The target was the HTH APSES-type domain of the cell pattern formation-associated protein STUA from Colletotrichum gloeosporioides: RVTATLWEDEGSLCFQVEARGICVARREDNHMINGTKLLNVAGMTRGRRDGILKSEKVRHVVKIGPMHLKGVWIPFERALDFANKEKITELLYPLFVHNIGALLYHP

The starting design was an 87-residue minibinder: SLPGEFRRNKARILEILRRFLARLREGGELSEEDFRAFVARAARLLAAIPTNISRREFTRQLREMVARFAAAVQEFRARKQAERARQ

The predicted pose of the binder on its target:
Amino acid sequence: RVTATLWEDEGSLCFQVEARGICVARREDNHMINGTKLLNVAGMTRGRRDGILKSEKVRHVVKIGPMHLKGVWIPFERALDFANKEKITELLYPLFVHNIGALLYHP
Amino acid sequence: SLPGEFRRNKARILEILRRFLARLREGGELSEEDFRAFVARAARLLAAIPTNISRREFTRQLREMVARFAAAVQEFRARKQAERARQ
Repeated sequence: RVTATLWEDEGSLCFQVEARGICVARREDNHMINGTKLLNVAGMTRGRRDGILKSEKVRHVVKIGPMHLKGVWIPFERALDFANKEKITELLYPLFVHNIGALLYHP
Repeated sequence: SLPGEFRRNKARILEILRRFLARLREGGELSEEDFRAFVARAARLLAAIPTNISRREFTRQLREMVARFAAAVQEFRARKQAERARQ
């Protein structure tokens, strides 16, 4: 179930999915995904997660703002690769649907 | 002032929603007419949110408006897709 939220600081609409009690967001404008929250869904320890994300060539670190938006944001394809390796892609579906806006929950 | 801040925030939100709609138009998901109609609708919905309320209540109403607006755009797209599939 996809919901939309506004990220005022970055000037973007975000789509988000909840899995295992963790909200994972994807920016509408560039499709980057919160890798910190993604790897939390995988159950990684902080040390392992942080070590993995530090090695990413393309990343954006967000330190201030709403909790589910803080973290290390990574490109869509990198996030998908991690989800596949950790066997959580189906758990996070529909986060990885290319036209994610088509799946917005209707309240 | 707080109401002034909220009015400026509304303008910022409208631009974010306009850019979202523009991307849909550029991708062939919205006609120019539909794009303009949704931009006008977003502007009207934002205008309806009071500015003489608490920050918490303004944030709540703004968040709900954005969610409902995004869902309305999606419902429109789904309806148009279904119409094209029958042709």

Two binder helices covered the site. On helix 1, N9, I13, I16, R19, F20 and R23 met the target's strand residues L6 and G11–L13, helical E8, and loop residues E28 and D29. On helix 3, A71, Q74 and R77 met the target's C-terminal stretch, N99–H106. All structures and binding effects described here were computed, not measured in a laboratory.

## Mutant 1: R19T and R68H

When R19T and R68H went into the binder, predicted affinity fell. Binder R19 had hydrogen-bonded to the backbone of target G11, while R68, on helix 3, had no steady contact. Threonine may have been too short for that bond, but the mutant could not be placed reliably and neither substitution was tested alone.

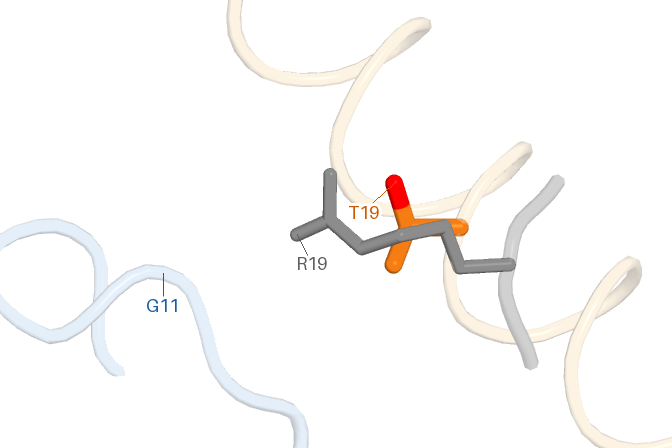
R19T near target G11, with the old side chain gray, the new one orange and the target blue. Dashes in these pictures mark polar contacts in a single prediction; some don't hold up in repeat predictions, and the text doesn't count them.

## Mutant 2: N9R

With N9R, predicted affinity went up. The binder's hydrogen bond to target E8 became a salt bridge, and binder I13 also settled against E8. A positive charge probably suited this acidic partner better than a neutral amide had. This mutant became the running best.

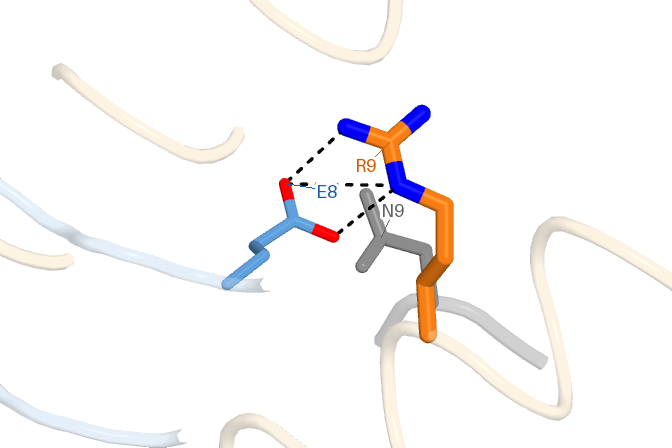
N9R beside target E8.

## Mutant 3: F20R

The binder bearing F20R was predicted to engage the target far less tightly than the running best. Its F20 ring had rested against target L13 and E28, and with arginine no dependable binding arrangement emerged. Any attraction to E28 apparently could not make up for the lost hydrophobic packing.

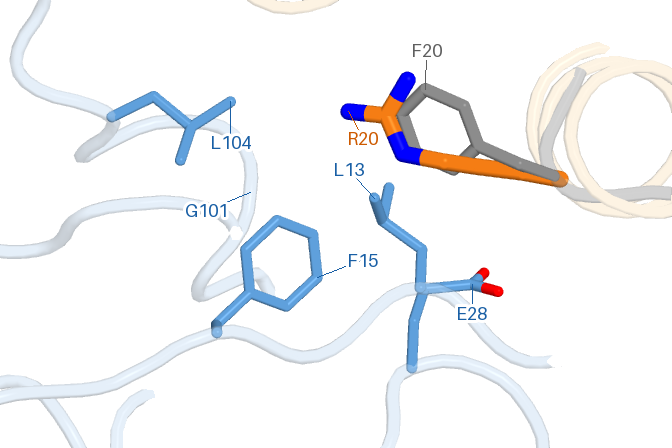
F20R laid onto the earlier design's pose, with target L13, F15, E28, G101 and L104.

## Mutant 4: I16P and R68N

I16P and R68N together left the binder with much weaker predicted binding. Binder I16 had lain against target L6, G11, S12 and L13, whereas R68 had no lasting partner. The mutant's placement was uncertain. Proline lacks a backbone amide hydrogen and may have distorted helix 1, although R68N could also have contributed.

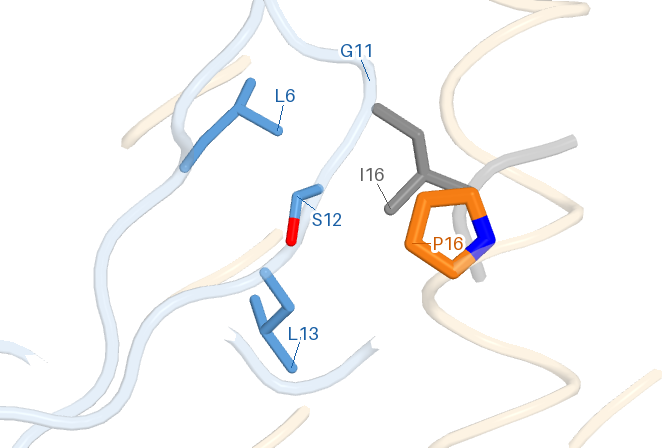
I16P with target L6, G11, S12 and L13.

## Mutant 5: R63Q

When R63Q was introduced, predicted affinity rose sharply. On binder helix 3, R63 had made no consistent contact. Glutamine hydrogen-bonded to target T5 and the backbone of L6, and also packed against L6. Its amide, both a donor and an acceptor, seemed well matched to this strand. R63Q joined N9R in the running best.

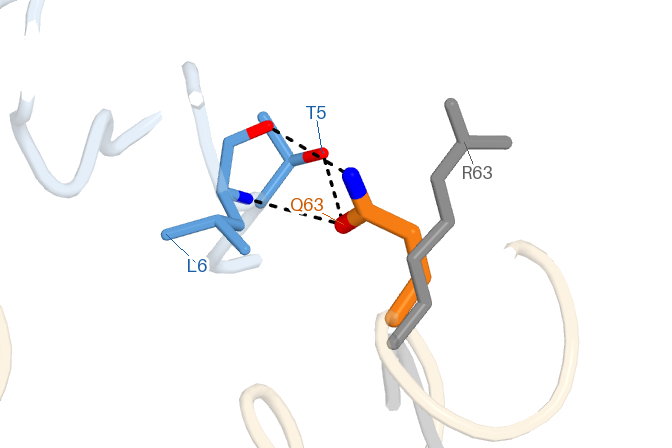
R63Q beside target T5 and L6.

## Mutant 6: A70F

For A70F, computed affinity was far lower. The small alanine on binder helix 3 had only grazed target A4 and L104, while phenylalanine pressed against L13, F15 and L104. Those added contacts did not explain the loss, though the ring may have crowded the interface.

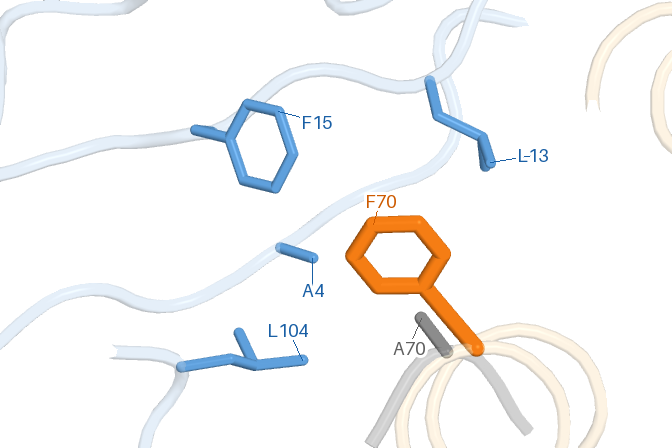
A70F among target A4, L13, F15 and L104.

## Mutant 7: R23K

The binder carrying R23K was expected to hold the target less tightly than the running best. Binder R23 had formed a salt bridge with target E28 and leaned on D29. Lysine kept the bridge and hydrogen-bonded to both residues' backbones, so the contacts gave no clear cause. Arginine's broad, flat tip perhaps fitted this acidic loop better.

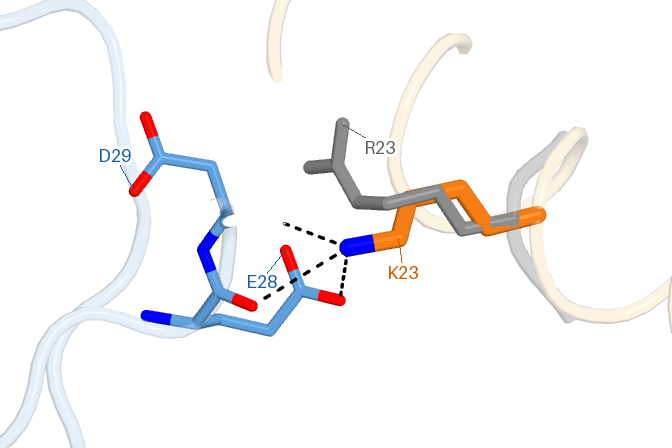
R23K beside target E28 and D29.

## Mutant 8: Q74L and R77V

Q74L and R77V left the binder gripping much more tightly in the prediction. Binder Q74 had touched target G101 and L104; leucine reached F15, L103 and L104. At binder position 77, a hydrogen bond to target N99 gave way to packing against G101. Elsewhere, binder F20 met target F15, binder A78 met target L104, and binder loop residue E29 hydrogen-bonded to target N99.

Nonpolar side chains plausibly suited this hydrophobic patch, but the credit could not be divided between the substitutions. Both were carried forward.

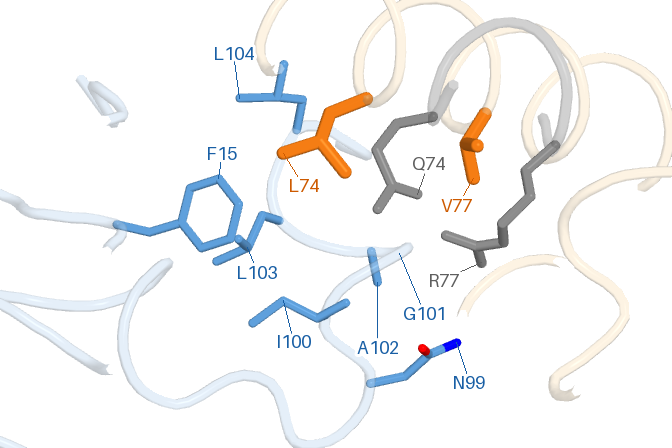
Q74L and R77V with target F15 and N99–L104.

## Mutant 9: I13D

When I13D went in, modelled affinity fell steeply. Like isoleucine, the binder's aspartate touched target L6 and E8, but it brought a negative charge close to that of E8. The binder shifted, and its F20 and L62 lost their respective contacts with target F15 and L6. Charge repulsion and a poorer hydrophobic match were the likely causes.

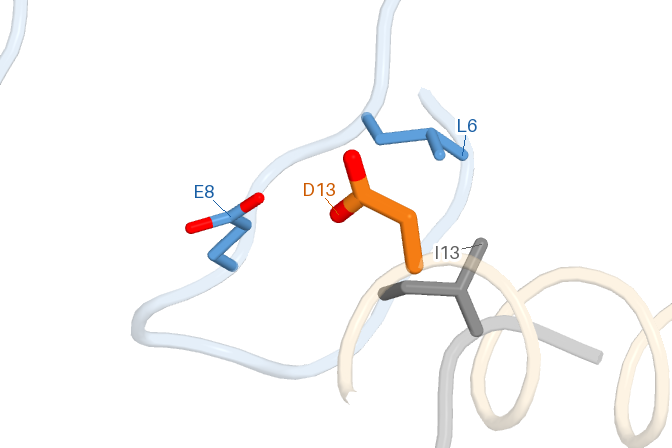
I13D beside target L6 and E8.

## Mutant 10: I16N

With I16N, predicted affinity dropped a long way. Binder I16 had covered target G11 and S12, whereas asparagine kept only G11, and binder F20, L74 and V77 each gave up some earlier packing. Glycine leaves a shallow surface that a branched nonpolar side chain probably filled better than a polar amide.

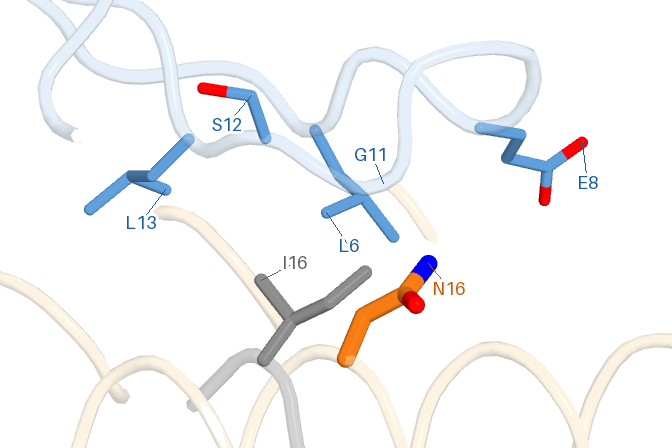
I16N with target L6, E8, G11, S12 and L13.

## Mutant 11: Q63Y

The binder bearing Q63Y was predicted to engage the target less tightly than the running best. Tyrosine still lay against target L6 and found a hydrogen bond to E8, but glutamine's bonds to T5 and the L6 backbone were gone. This suggested that bonding to the strand was worth more than reaching E8.

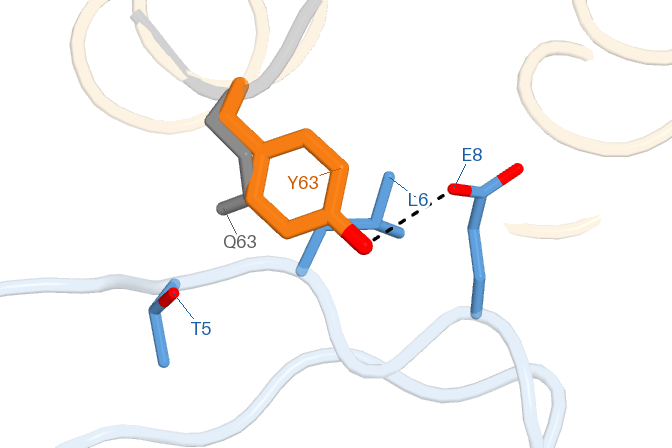
Q63Y with target T5, L6 and E8.

## Mutant 12: A70W

A70W left the binder with weaker computed binding. Where alanine had brushed target A4, L13 and F15, tryptophan spread over V2, T3, A4, F15 and L103. Other contacts appeared too, but the hydrogen bonds from binder Q63 to target T5 and binder E29 to target N99 disappeared. As with phenylalanine, bulk here may have disturbed the surrounding fit.

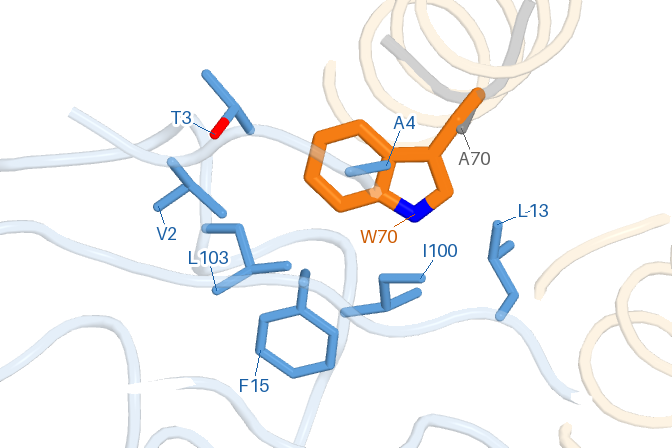
A70W among target V2–A4, L13, F15, I100 and L103.

## Mutant 13: L24T

When L24T was placed in binder helix 1, predicted affinity fell. Leucine had only skimmed target I100 and G101, and threonine packed against I100. However, binder A78 lost target L104, and binder Q81 exchanged its contacts with target G101 and Y105 for a hydrogen bond to N99. The cost may therefore have been indirect, through the seating of helix 3.

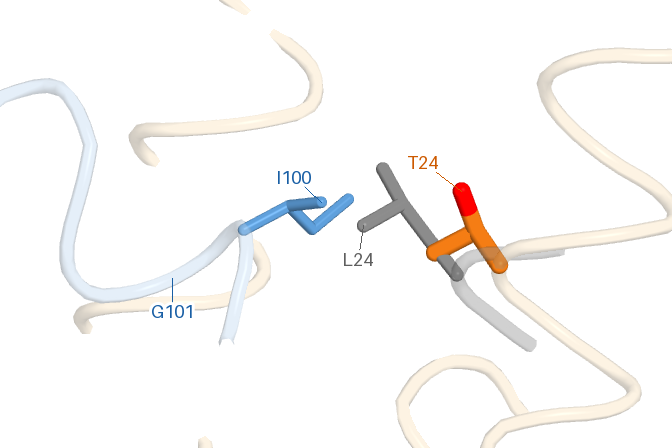
L24T near target I100 and G101.

## Mutant 14: V77T

For V77T, predicted affinity was about level. Threonine, similar in shape to valine, kept the binder's packing against target G101 and added a hydrogen bond to its backbone. That bond perhaps only repaid the cost of stripping water from the hydroxyl. The running best kept valine.

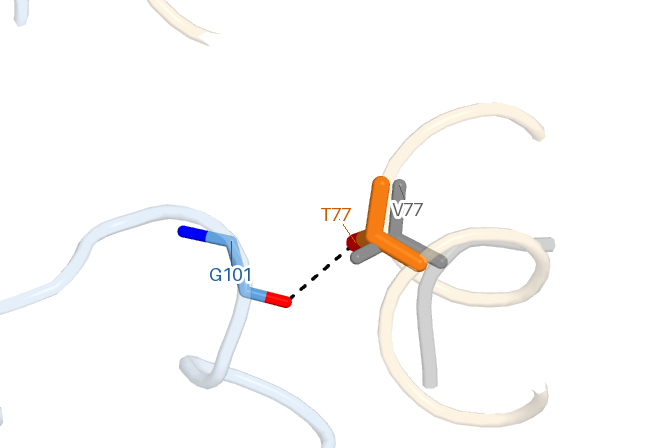
V77T beside target G101.

## Mutant 15: R23K and E75R

The binder carrying R23K and E75R was expected to bind far less tightly than the running best. Its lysine kept the salt bridge to target E28 but lost arginine's contact with D29. On binder helix 3, E75 had grazed target L104, and R75 merely grazed Y105. Binder L74 and V77 also lost target L103 and G101, respectively. R23K alone had been unfavorable in an earlier design, but each substitution's share here remained unknown.

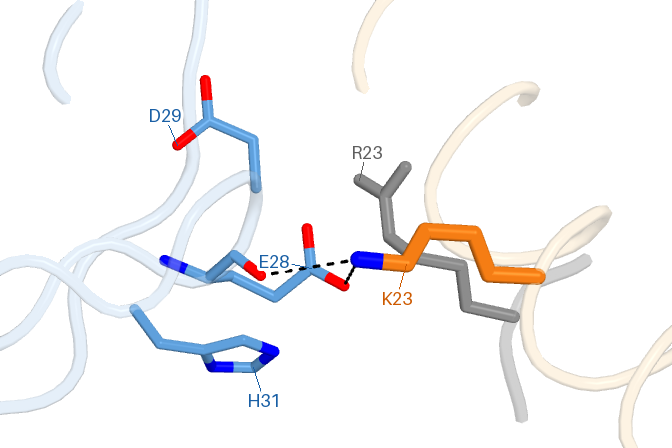
R23K with target E28, D29 and H31.

## Mutant 16: L62A

L62A left the binder holding the target less tightly in the prediction. Binder L62, on helix 3, had rested against target L6, and alanine made no steady contact. Packing by binder L74 and V77 also diminished. Alanine was probably too short to help cover the target's leucine.

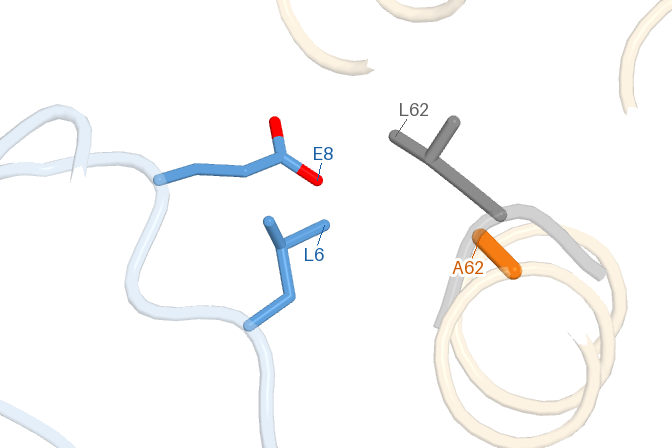
L62A near target L6 and E8.

## What the target wants

The overall best design carried N9R, R63Q, Q74L and R77V, and was predicted to bind far better than the start: SLPGEFRRRKARILEILRRFLARLREGGELSEEDFRAFVARAARLLAAIPTNISRREFTRQLQEMVARFAAAVLEFVARKQAERARQ

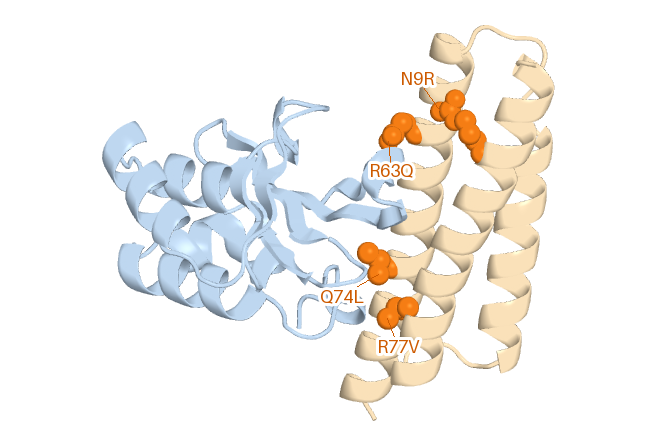
The whole final complex, with the target pale blue, the binder pale orange and side chains that differ from the start as orange spheres.

On binder helix 1, the predictions favored a hydrophobic middle flanked by arginines. I13, I16 and F20 covered the target's strand surface around L6, G11, S12, L13 and F15, while binder R9 and R23 formed salt bridges with target E8 and E28.

On binder helix 3, they favored leucine at 62 against target L6, glutamine at 63 to hydrogen-bond with the T5–L6 strand, and a small alanine at 70. Binder L74 and V77 were favored as a pair against target F15, G101, L103 and L104, with threonine about as good at 77. Binder E29, V66, A78 and Q81 also made contacts but were never varied.

The predictions argued against charged or polar replacements in the binder's hydrophobic middle, including an acid beside target E8. They also disfavored aromatic bulk at binder positions 63 and 70, lysine at 23, and smaller replacements for the leucines at 24 and 62. Added contacts were not enough by themselves: side chains appeared to fare best when their size and chemistry matched the local surface and left the rest of the interface seated.